A phenylalanine sits at the end of a helix in the target, an antitoxin SocA-like Panacea domain-containing protein from an unclassified Helicobacter. Around it lie isoleucines, tyrosines, a loop with exposed backbone and several glutamates.

Target sequence: MEALRVARYIINKCIELEKPISNLPLQKIIYFVHIGFLKKTGKRLITDKDFEAWQWGPVIRDVYHEYRIFGSNALSIPEENANLDLNESEKEVIDKIIDESTELPPWELVKRSHNPKGAWIKIYKEGSKNIIPSELIEEEAETLENE

Starting minibinder, 74 residues: NDPDNEESQLRPLTEAEAEAALEMLRSELREAEADGSAGGEADARRLRRFGRQLAVIHRQMGYPELYRRYRASQ

Every structure here is computed, and every effect reflects a model's assessment of the interface rather than a measurement. Each candidate is built on the current lead, initially the starting design, and all changes are to the binder.

With R49→K installed, the binder is predicted to be inferior. The arginine, on binder helix 3, forms salt bridges with target E79 and E80. Lysine keeps the E79 bridge but loses E80, suggesting that the broader guanidinium group suits this acidic patch better.

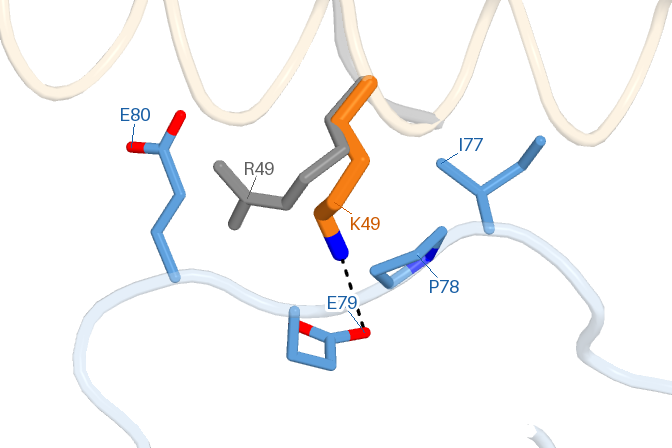
R49→K beside target I77, E79 and E80, with the old side chain gray, the new one orange and target residues blue. In every panel, a dashed line is a polar contact in that particular model; only those that persist from model to model count as bonds in the text.

The predicted affinity of P12→Y + R46→K + R52→W comes out behind the current lead. Y12 adds contact with target S72 and N73, and W52 rests on target I77 as the arginine does. K46 retains the salt bridge to target E66 but loses the accompanying packing, a possible cost that is not isolated here.

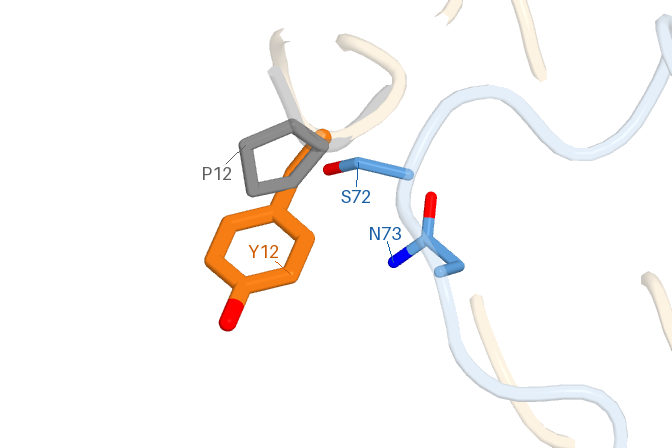
P12→Y beside target S72 and N73.

In this binder, Q53→N + V56→I sharply reduces modelled binding. From helix 3, Q53 hydrogen-bonds to the backbone of target A74, S76 and I77. Asparagine, a methylene shorter, loses those bonds, and binder R52 also leaves target I77. Position 56 has little target contact either way, so lost reach at 53 is the likelier cause.

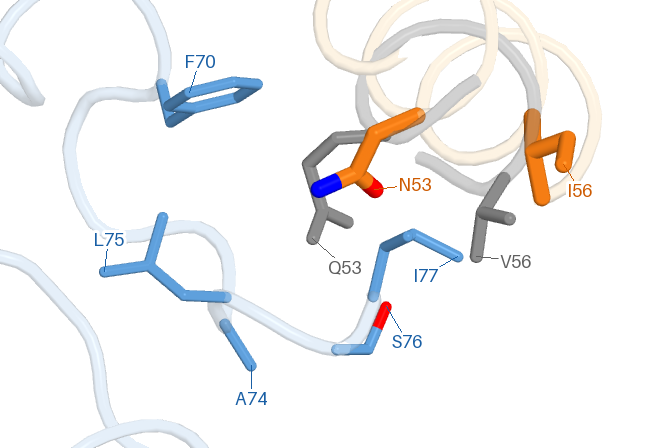
Q53→N + V56→I with target F70 and A74 through I77.

Set against the current lead, N5→F + P12→N is expected to bind far more weakly. In the lead, the backbone of binder N5 bonds to target Y64, while binder P12 only grazes target S72 and N73. The candidate cannot be placed reliably on the target, so no new contacts are available to explain the loss.

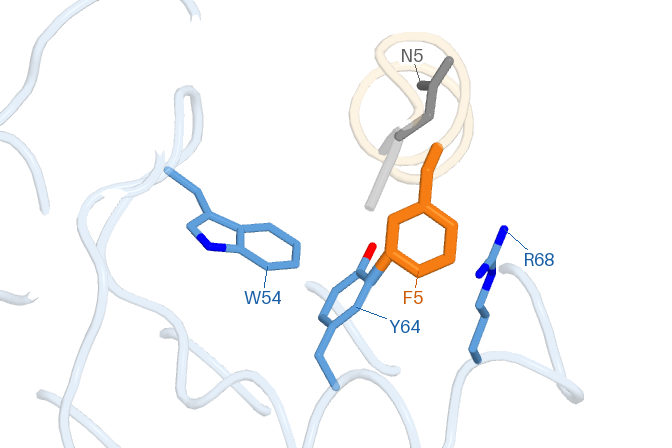
N5→F with target W54, Y64 and R68.

Were the binder to take on Q9→N + F50→P, the predicted result would be a large loss of binding. Q9, on helix 1, hydrogen-bonds to target N23 and the R68 backbone, and F50 lies against target E66, Y67 and F70. The model finds no dependable bound arrangement. A shortened amide and a proline within helix 3 are both plausible causes.

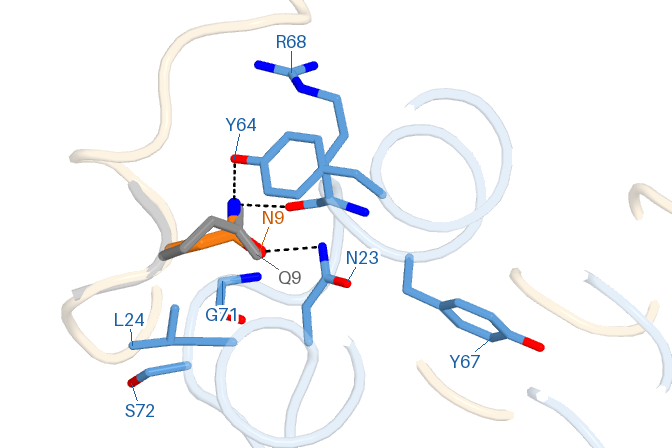
Q9→N among target N23, Y64, R68 and G71.

With Q9→E + L10→Y in place, the model gives a poorer binder. Glutamate keeps the bond to target N23 but loses target R68 and G71, perhaps because it cannot donate a hydrogen bond to a backbone carbonyl. Y10 gains contact with target W56 and W107, yet the pair still falls short.

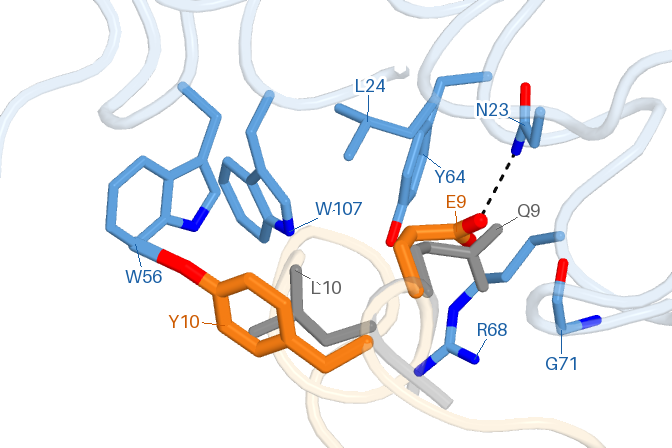
Q9→E + L10→Y with target N23, W56, Y64, R68 and W107.

The computed affinity of F50→V comes out far behind the current lead. Valine still touches target F70 but no longer reaches target E66 or Y67, and binder R52 loses target I77. A small, branched side chain appears to underfill this space.

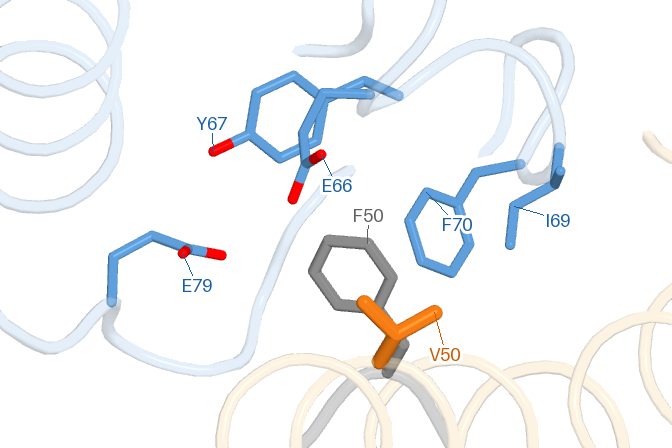
F50→V facing target E66, Y67 and F70.

Here Q9→E + R49→L greatly reduces predicted binding. E9 again lacks the bond to the target R68 backbone, and L49 gives up the salt bridges to target E79 and E80. Binder R46 picks up target E79, but also sits close to a like charge, target R8. Either change could contribute to the loss.

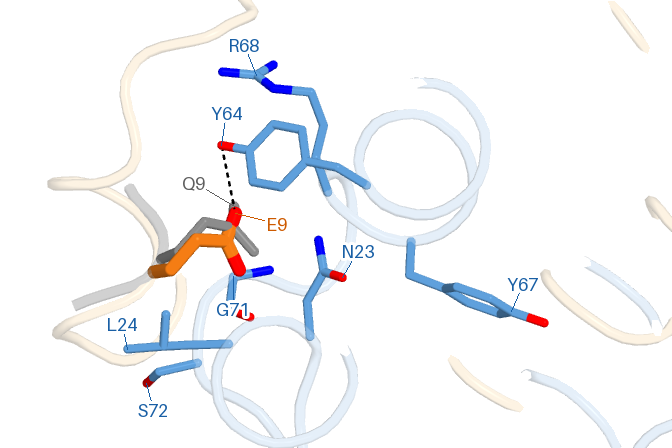
Q9→E among target N23, Y64, R68 and G71.

Compared with the current lead, N5→I + R11→L + Q53→K binds far more weakly in the model. In the lead, N5 and R11 use their backbones to bond to target Y64 and S72, respectively, while Q53 grips the target loop. Lysine probably cannot reproduce that grip, but without a trustworthy complex the cause stays open.

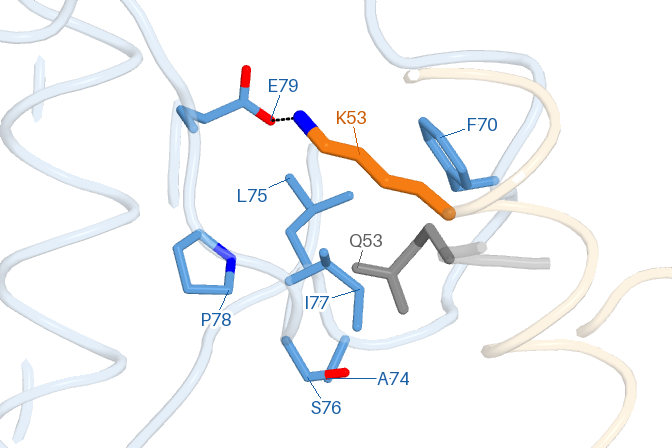
Q53→K beside target F70 and A74 through E79.

Adopting E28→A + D43→E + F50→H would bring a predicted improvement in binding. Histidine keeps a ring against target F70, touches target I69 and adds a hydrogen bond to target E66. Binder positions 28 and 43 make no lasting target contact, though they could affect the helices, so histidine cannot take sole credit. All three changes pass into the current lead.

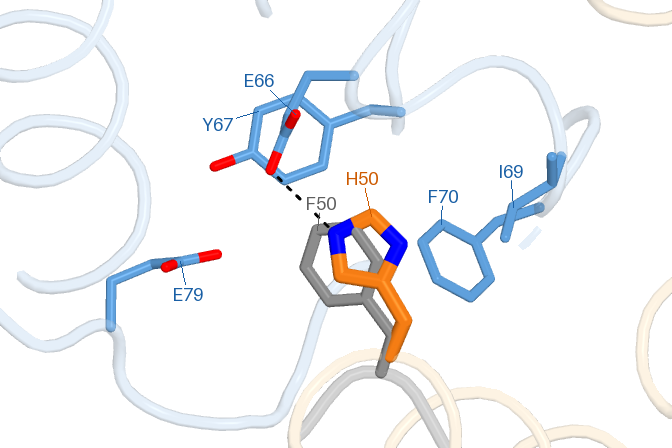
F50→H facing target E66, Y67, I69 and F70.

With Q9→S + R11→H + H50→W installed, the binder is predicted to be far inferior. Serine reaches only target Y64, losing target N23, R68 and G71. H11 preserves the backbone bonds to target S72, while W50 spreads over more surface but drops the hydrogen bond to target E66. The short serine is a plausible culprit, as is the bulky tryptophan.

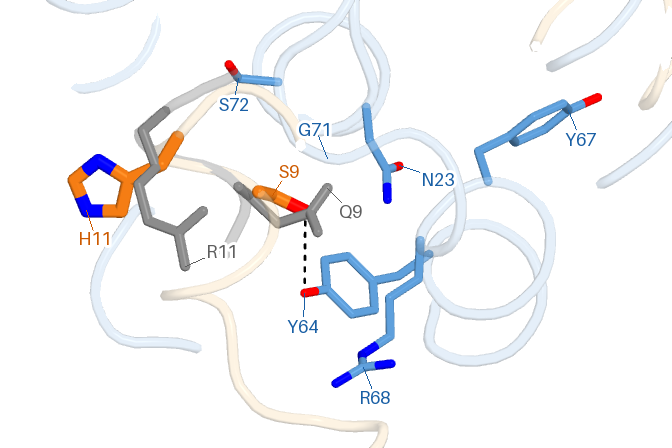
Q9→S + R11→H with target N23, Y64, R68 and S72.

The modelled affinity of T14→N + G51→L comes out ahead of the current lead. Neither position holds a target contact before or after, so contacts do not explain the gain. Replacing a flexible glycine with leucine might steady helix 3, although the changes are not tested apart. Both are carried forward.

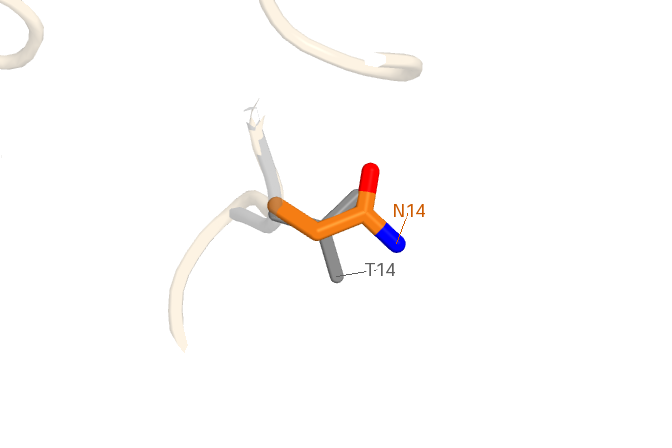
T14→N, with no target residue near enough to draw.

In this binder, R52→L + I57→L strongly reduces computed binding. L52 still meets target I77, and L57 still meets target F70 and N73. The unchanged partners leave the loss unexplained, though removing a positive charge near an acidic patch or altering the branching against target F70 might matter.

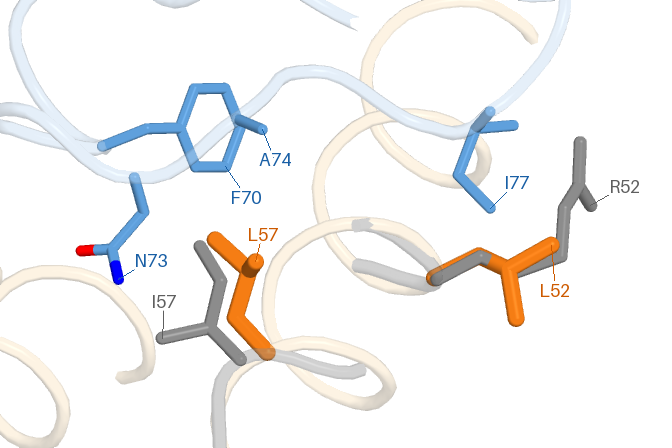
R52→L + I57→L with target F70, N73 and I77.

E31→A and the current lead are predicted to bind about the same. This helix 2 position has no persistent contact with the target as either residue, which fits the neutral result. The lead keeps E31.

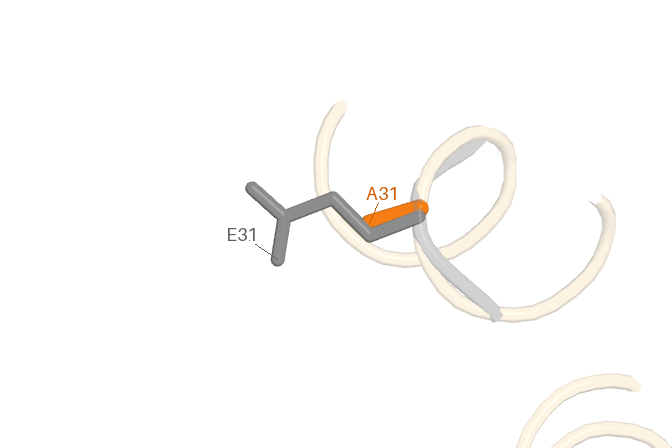
E31→A, with no target residue within drawing range.

Were the binder to take on H58→L, the expected result would be better binding. Neither residue engages the target, and binder R45 even loses a salt bridge to target E80. The benefit is presumably indirect, perhaps through the packing of helix 3 within the binder. L58 joins the current lead.

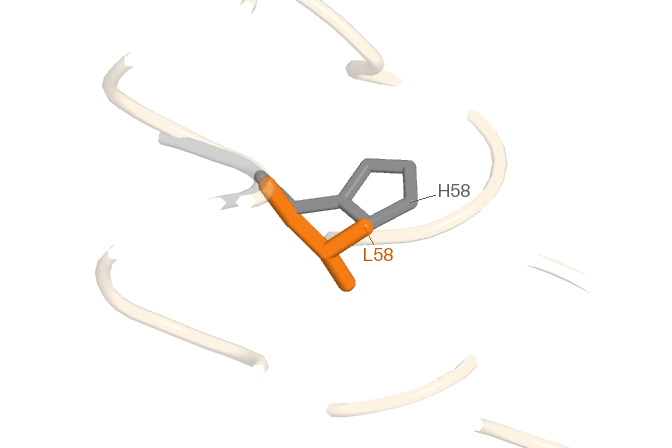
H58→L, with no target residue close enough to show.

With Q9→T + L54→W installed, the model gives a much poorer binder. Threonine touches target N23 and Y64 but makes none of glutamine's hydrogen bonds. W54 gains a bond to the target I69 backbone, while binder L13 loses its bond to target N73 and binder M24 leaves target I69. Lost reach at 9 and crowding at 54 could both contribute.

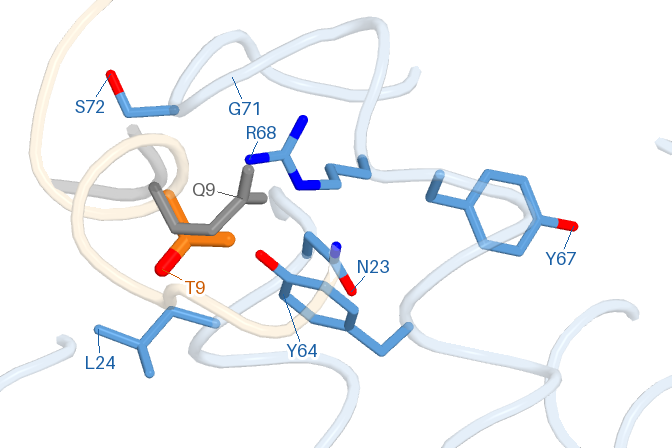
Q9→T among target N23, Y64, R68 and G71.

The predicted affinity of R11→H + H50→M comes out about even with the current lead. H11 keeps the backbone bonds to target S72. Methionine lies against target I69 and F70 without bonding to target E66, which suggests that this bond is dispensable, at least in this pairing. Neither change is kept.

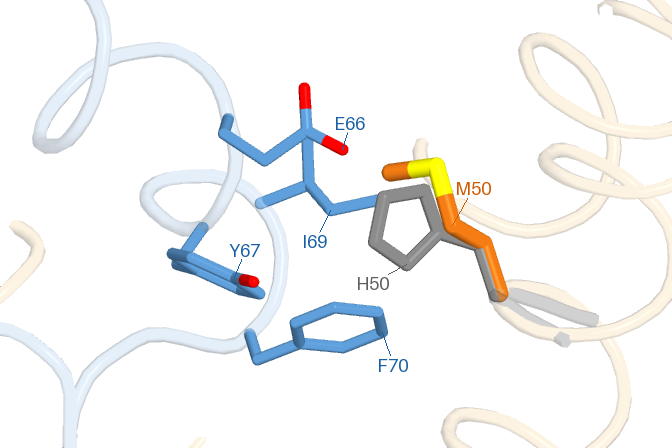
H50→M facing target E66, Y67, I69 and F70.

The best design overall carries T14→N + E28→A + D43→E + F50→H + G51→L + H58→L. It is predicted to bind far better than the starting design, and its interface is modelled with confidence.

Final sequence: NDPDNEESQLRPLNEAEAEAALEMLRSALREAEADGSAGGEAEARRLRRHLRQLAVILRQMGYPELYRRYRASQ

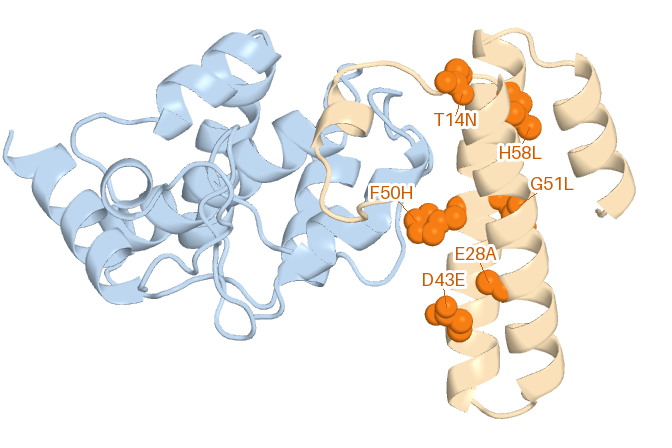
The final complex, with the target pale blue, the binder pale orange and side chains that differ from the start as orange spheres.

The predictions favor a binder that surrounds target F70 and hydrogen-bonds to the target backbone on either side of it. Binder Q9 and Q53 supply those bonds with long, neutral amides. Every candidate replacing either fares worse, though always alongside other changes. Binder L13, H50 and I57 cover target F70, and position 50 accommodates histidine, phenylalanine or methionine. At the edge, binder R46 and R49 pair with target E66, E79 and E80, and arginine is preferred to lysine at 49. Binder position 11 works through its backbone and appears more tolerant.

The predictions disfavor valine at 50 and, with less certainty about the individual changes, shortened or charged replacements for the glutamines, proline or interface tryptophans in helix 3, and paired leucines at 52 and 57. They also reward attention beyond the contact surface: leucine at binder position 58 improves modelled binding without a steady target contact of its own.